A patch built mostly from loops, with lysines, glutamates and a pair of glycines, poses an awkward chemical problem. Charged side chains are comfortable in water, and glycines offer little but backbone, so a binder has to repay the cost of displacing solvent with well-placed partners. Here the patch belongs to bacterial ComE operon protein 1, and the binder is a nanobody.

Target sequence: MKRLKSIITFSFVLMLISSAGFTTETSSKVNINKATIQELTQLPGIGESTAKNIVAYREKVGGFKTIDELKNVKGIGEKKFERIKDLITTEDKPKEKQNP

Starting nanobody: QVQLQESGGGLVQAGGSLRLSCAASGSYKFINHTDWDRQAPGKQRELVATITKDGSTNYADSVKGRFTISRDNAKNTVYLQMNSLKPEDTAVYYCNARLKDADGGYSSYWGQGTQVTVSS

Predicted structure:
Amino acid sequence: MKRLKSIITFSFVLMLISSAGFTTETSSKVNINKATIQELTQLPGIGESTAKNIVAYREKVGGFKTIDELKNVKGIGEKKFERIKDLITTEDKPKEKQNP
Amino acid sequence: QVQLQESGGGLVQAGGSLRLSCAASGSYKFINHTDWDRQAPGKQRELVATITKDGSTNYADSVKGRFTISRDNAKNTVYLQMNSLKPEDTAVYYCNARLKDADGGYSSYWGQGTQVTVSS
């Protein structure tokens, strides 16, 4: 919980309009099937080494089917997954607000 | 954006057969993996069958020899032929497709599900 707030509080791009403005307003979840290593490191507790492990895992298995599969990635256990699960997705969605 | 449409579910007597379809539409390069999962009331979702881009298949033990997954690339459709159905096969069946994008990433989509009910 605290780490989730920390993402929000030190996210460098929050704007009032759009931030409301932080990533959740506009389908802002990180798509773990598409994210670059740099994008993955924006997640709390995810450094470059763990981000590389995420990319390697998704290549090995042909893409994440569910977000829970992140727990199979070296460096991501239950506690780290709980910190990020609400910030990630496996699907693209249309550009529509999820929280009207 | 990609949509998956399941069809072919319904009510069938034990011992009968159904064929489920999962048709993909929208903008994508190609499909790497397609799964059929099922979820019965009060139970965990389980993998039923998978087919890979290369055509390899795998099945849950509970359906081996009765179910067959196949793909028609011209129609962008994956099928699940379900024979010798049992009441235990009653569930909502979902397809999942994982697509490789031109940018080197993946996309993962789920259908809405189709109900299969097998009466004894």

Residues are numbered sequentially along each chain, not by an antibody scheme. All structures and effects on binding described here come from computation, not experiment.

In the starting model, the nanobody's Asp35 and Asp37 form salt bridges with target Lys65, while its Asn96, Arg98 and Trp110 rest against that same lysine. The CDR3 loop adds further contacts through Lys100, Asp101 and Tyr106. Each candidate makes one substitution in the reference, meaning the best design so far.

## Candidate 1: Asp35→Glu

Asp35→Glu, in CDR1, is predicted to weaken binding. The aspartate lies against target Lys65 and pairs with its charge, whereas the glutamate variant cannot be placed on the target with confidence. Since both are acids, the extra methylene may carry the carboxylate beyond its best position.

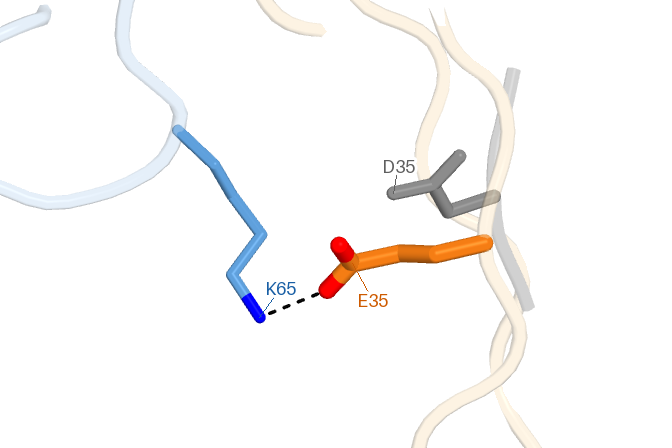
Asp35→Glu beside target Lys65, with the old side chain in gray, the new one in orange and target residues in blue. In every panel, a dashed line is a polar contact in that particular model; the discussion ignores those that don't recur across predictions.

## Candidate 2: Asp35→Tyr

With Asp35→Tyr, predicted affinity decreases. An aromatic ring can lie along a lysine, but it cannot replace the salt bridge to target Lys65, and no reliable binding mode emerges. Together with the glutamate result, this suggests that the position needs both a negative charge and a short reach.

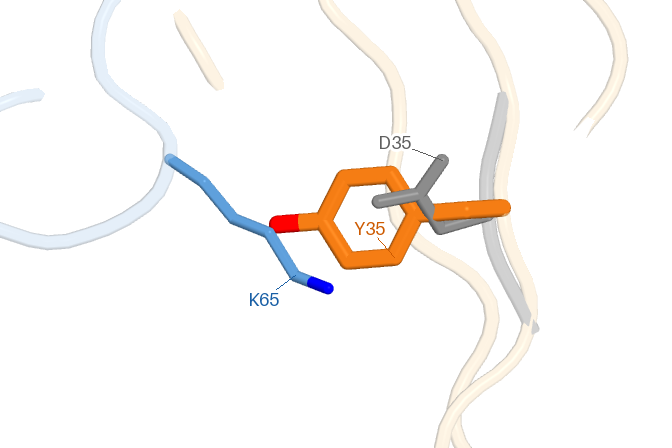
Asp35→Tyr, laid onto the reference pose, with target Lys65.

## Candidate 3: Ser108→Tyr

Ser108→Tyr, in CDR3, is disfavored by the calculation. The serine only grazes target Asn33, Phe64, Lys65, Thr90 and Glu91. A larger residue could in principle turn that proximity into contact, but the tyrosine variant's placement is uncertain. Its long, rigid ring may not fit the available space.

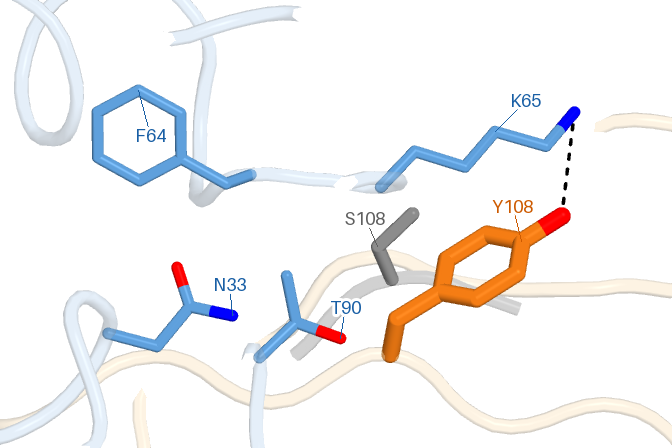
Ser108→Tyr among target Asn33, Phe64, Lys65 and Thr90.

## Candidate 4: Tyr106→Arg

Predicted affinity decreases sharply with Tyr106→Arg. This CDR3 tyrosine covers target Asn33, Glu59, Gly62 and Gly63, hydrogen-bonds to Glu59, and makes a backbone-to-backbone hydrogen bond with Asn33. Arginine might seem a natural partner for Glu59, yet the model finds no convincing complex. A flexible cation is probably a poor replacement for a ring lying over exposed backbone.

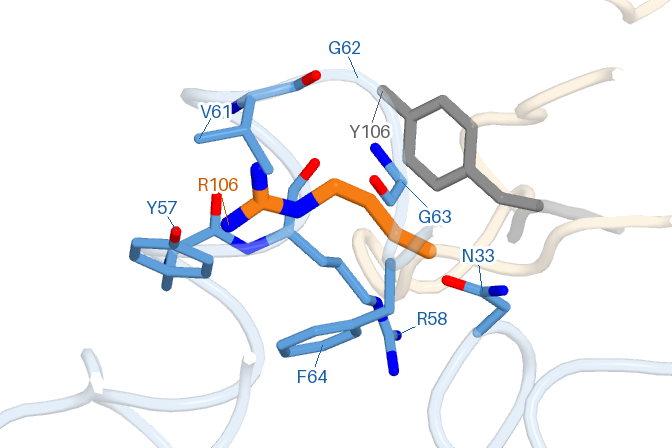
Tyr106→Arg, overlaid on the reference pose, with target Asn33, Tyr57, Arg58 and Val61 through Phe64.

## Candidate 5: Arg98→Glu

Arg98→Glu, also in CDR3, is predicted to weaken binding greatly. The arginine sits against target Gly63 and Lys65, so an acid here might be expected to attract the lysine. Instead, the variant has no well-defined pose. Arginine's reach may matter more, and a third acid near the nanobody's Asp35 and Asp37 could be excessive.

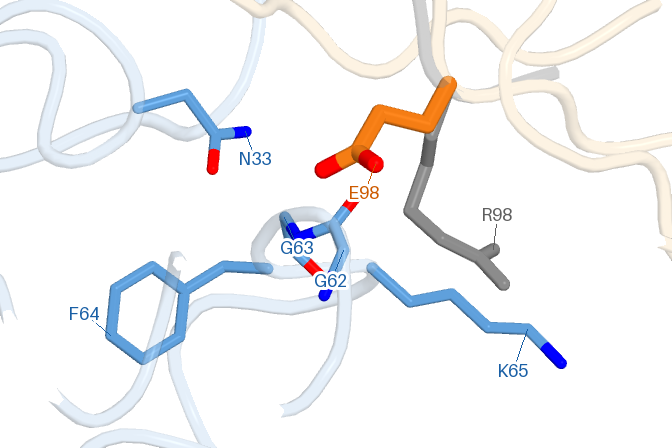
Arg98→Glu, superimposed on the reference pose, with target Asn33 and Gly62 through Lys65.

## Candidate 6: Tyr106→Trp

Tyr106→Trp is predicted to strengthen binding greatly. Tryptophan keeps the tyrosine's packing and its hydrogen bonds with target Asn33 and Glu59. It also reaches target Arg58 and adds a hydrogen bond, involving backbone, with target Lys34. The broader indole plausibly covers the glycine pair and the neighboring helix more fully while still offering a hydrogen-bond donor. This design becomes the reference, and Trp106 is carried forward.

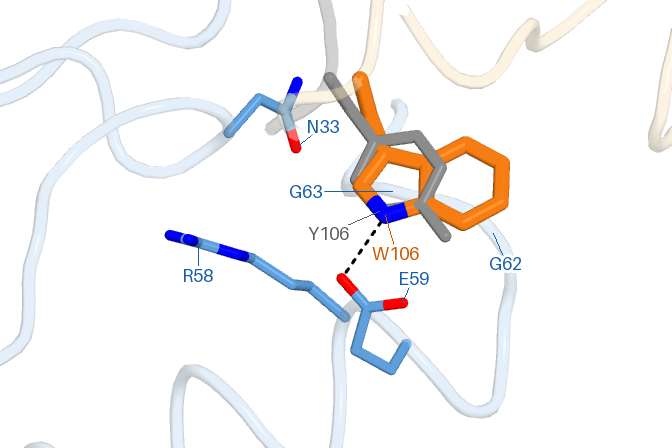
Tyr106→Trp against target Asn33, Arg58, Glu59, Gly62 and Gly63.

## Candidate 7: Asn96→Ser

The calculation strongly disfavors Asn96→Ser. The CDR3 asparagine rests against target Lys65, and with serine the complex is no longer confidently modelled. A shorter side chain could leave a gap beside the lysine or give the loop less support, but that modest contact does not by itself explain so large an effect.

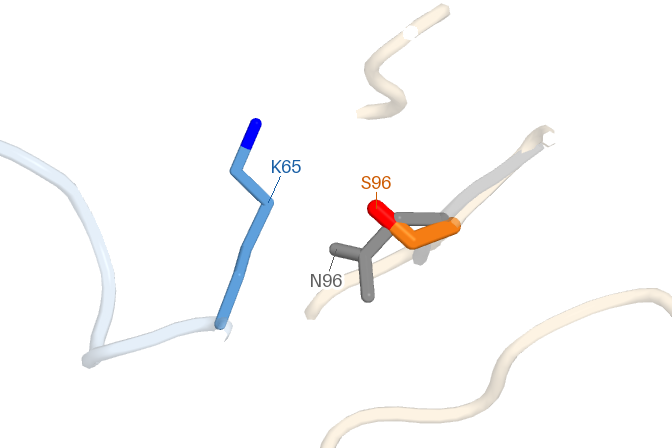
Asn96→Ser, laid onto the reference pose, beside target Lys65.

## Candidate 8: Gly105→Ala

Gly105→Ala brings a large decrease in predicted affinity. The CDR3 glycine just brushes target Asn33 and Lys34, and alanine makes firmer contact with Lys34. Elsewhere, however, the nanobody's His33 leaves target Gly62, its Arg98 loses a hydrogen bond to that glycine's backbone, and its Trp106 loses the backbone bond to target Asn33. One added methyl group appears to disturb how the whole loop sits.

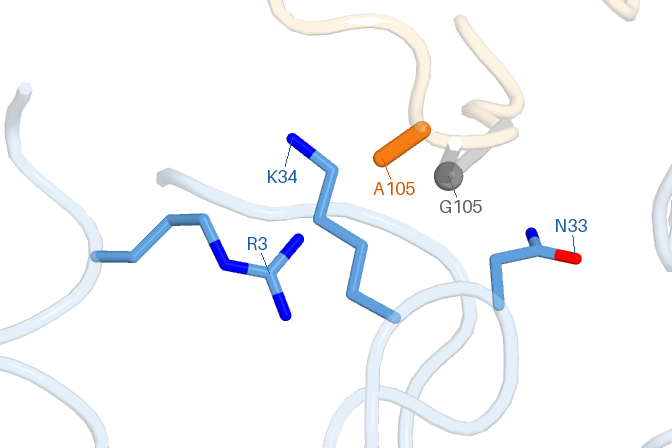
Gly105→Ala with target Arg3, Asn33 and Lys34.

## Candidate 9: Arg98→Lys

Arg98→Lys is predicted to weaken binding. In the current reference, the arginine hydrogen-bonds to the backbone of target Val61, Gly62 and Gly63, despite lying near the like charge of Lys65. Lysine retains that unfavorable neighbor but only the Val61 bond. It also loses packing with Gly63, and the nanobody's Trp106 stops packing against target Asn33. The forked guanidinium group seems able to span backbone carbonyls that a single amine cannot.

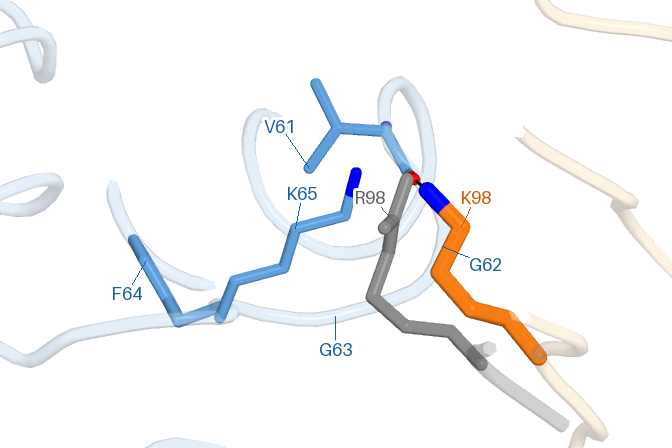
Arg98→Lys along target Val61, Gly62, Gly63, Phe64 and Lys65.

## Candidate 10: Arg98→Glu with Trp106 present

Made in the Trp106 reference, Arg98→Glu is again strongly disfavored by the calculation, and no dependable pose results. Glutamate would remove the repulsion with target Lys65, but it cannot donate hydrogen bonds to the carbonyls of target Val61 through Gly63. The order of arginine, then lysine, then glutamate fits a position that depends on hydrogen-bond donors.

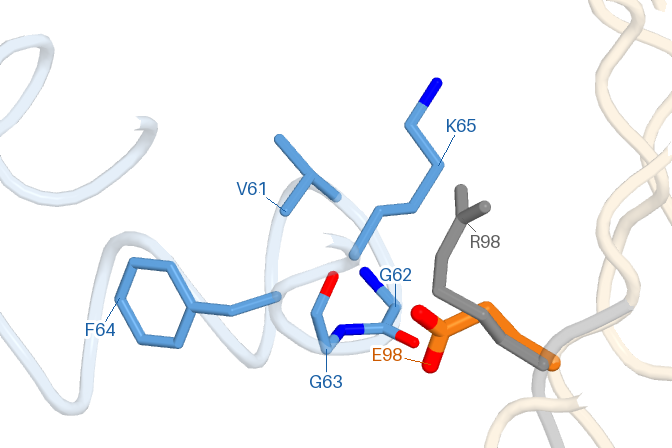
Arg98→Glu, overlaid on the reference pose, with target Val61 through Lys65.

## Candidate 11: Trp106→Asp

Predicted affinity decreases steeply with Trp106→Asp. The indole spans target Asn33, Arg58, Glu59 and the glycine pair, while the aspartate variant fails to settle convincingly on the target. Aspartate has little surface to offer and would bring a negative charge near Glu59. With both charged replacements faring badly, aromatic area looks like the key property.

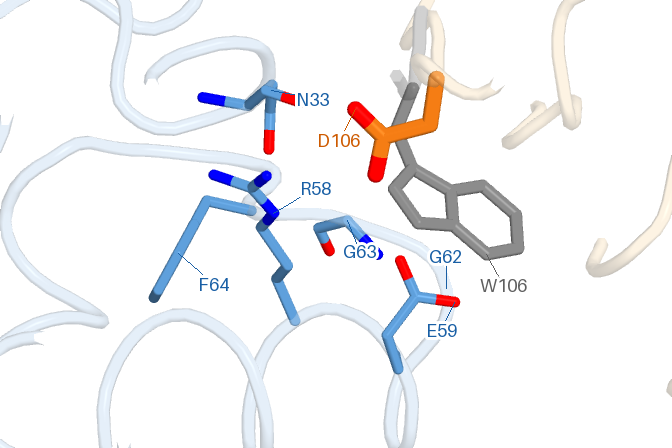
Trp106→Asp, superimposed on the reference pose, with target Asn33, Arg58, Glu59 and Gly62 through Phe64.

## Candidate 12: Ser107→Pro

Ser107→Pro is predicted to weaken binding substantially. This CDR3 serine has only a glancing contact with target Lys34, too little to explain why the variant lacks a trustworthy pose. Proline restricts the backbone and removes its NH group, which may distort the loop right beside the nanobody's Trp106.

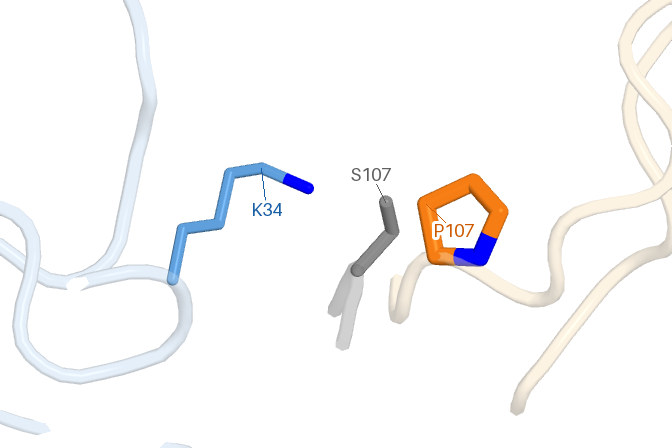
Ser107→Pro, laid onto the reference pose, near target Lys34.

## Candidate 13: Gly105→Asn

The calculation disfavors Gly105→Asn. Like alanine, asparagine presses against target Lys34, while the nanobody's His33 contact and Arg98 hydrogen bond with target Gly62 disappear. There is some compensation: Arg98 meets target Phe64 and escapes the nearby charge of Lys65, and the nanobody's Ser108 bonds to the Lys65 backbone. Since the larger residue costs less than alanine, glycine's backbone freedom is a likelier explanation than size alone.

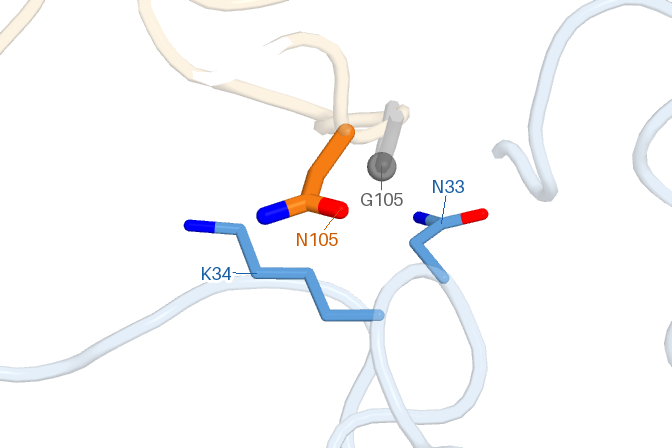
Gly105→Asn next to target Asn33 and Lys34.

## Candidate 14: Asp101→Gln

Asp101→Gln leaves predicted affinity essentially unchanged. The CDR3 aspartate forms a salt bridge with target Lys34, whereas glutamine makes no lasting contact with the target. The ion pair apparently contributes little, perhaps because water solvates both charges about as well as they satisfy each other. The reference keeps Asp101.

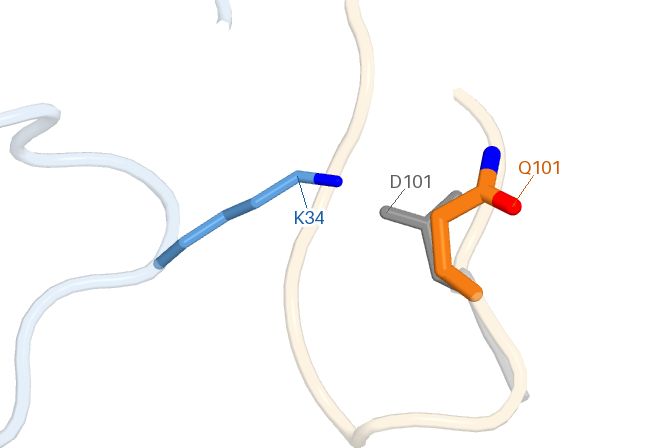
Asp101→Gln near target Lys34.

## Candidate 15: Ser108→Glu

With Ser108→Glu, predicted affinity decreases markedly. In this reference the serine lightly touches target Phe64 and Lys65, and the glutamate variant's position on the target is unresolved. The lysine is already paired with two nanobody aspartates, so another acid may gain little while being partly buried and not far from target Glu91.

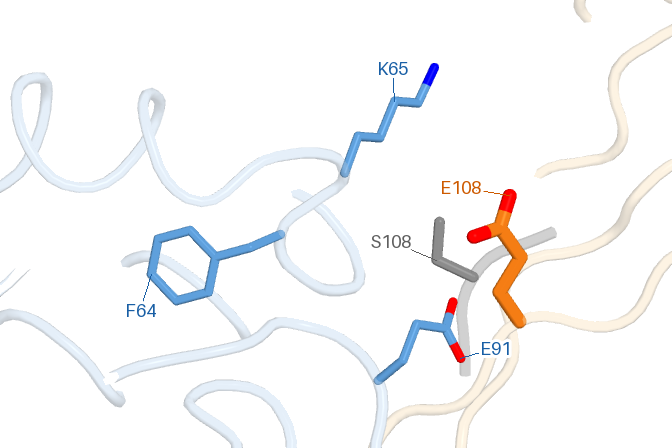
Ser108→Glu with target Phe64, Lys65 and Glu91.

## Candidate 16: Ser108→Ile

Ser108→Ile is predicted to strengthen binding. Where serine only skims target Phe64 and Lys65, isoleucine nestles against target Asn33 and Gly63, both of which the nanobody's Trp106 also contacts. A compact, nonpolar side chain seems to extend that packing without tyrosine's length or glutamate's charge. Ile108 is kept, and this design becomes the reference.

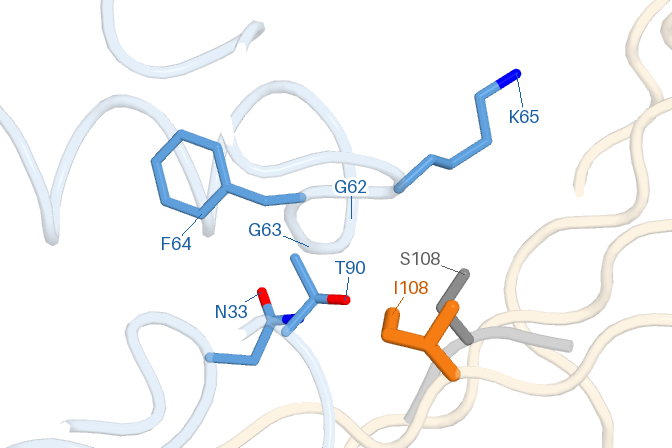
Ser108→Ile among target Asn33, Gly62 through Lys65, and Thr90.

## The resulting design

The best design overall carries Tyr106→Trp + Ser108→Ile. Its predicted affinity is much higher than that of the starting nanobody, although the modelled interface is only moderately confident.

Final nanobody: QVQLQESGGGLVQAGGSLRLSCAASGSYKFINHTDWDRQAPGKQRELVATITKDGSTNYADSVKGRFTISRDNAKNTVYLQMNSLKPEDTAVYYCNARLKDADGGWSIYWGQGTQVTVSS

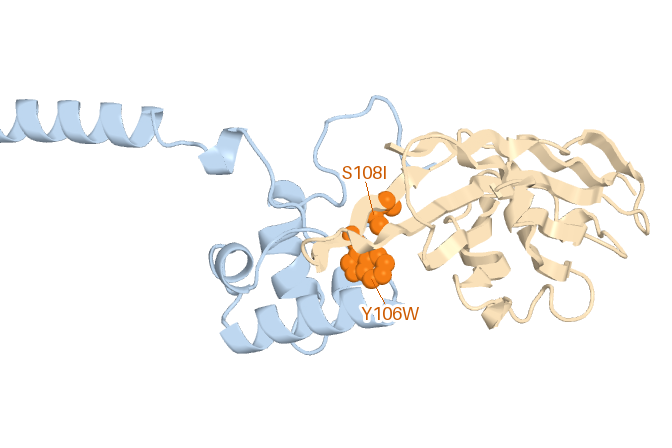
The whole final complex, with the target in pale blue, the nanobody in pale orange, and the side chains that differ from the start as orange spheres.

## What this target wants from a binder

The predictions favor broad coverage of target Asn33, Arg58, Glu59, Gly62 and Gly63. Among the residues tried, tryptophan serves best at nanobody position 106, supported by a compact hydrophobic residue, isoleucine, at 108. Position 98 prefers arginine, whose several donors can engage the target backbone around Val61 and Gly62.

Around target Lys65, the calculations favor keeping a short acid at nanobody position 35 and asparagine at 96. The nanobody's Asp37 and Trp110 also contact this lysine, and its Lys100 pairs with target Glu59, but none of these three was varied. The salt bridge from nanobody Asp101 to target Lys34 appears dispensable.

The changes to avoid, by the same predictions, are longer side chains at 35, charged residues at 106, glutamate at 98 or 108, and tyrosine at 108. Glycine is best left at 105 and proline kept out of 107, since residues that scarcely meet the target may still set the shape of the loop that does.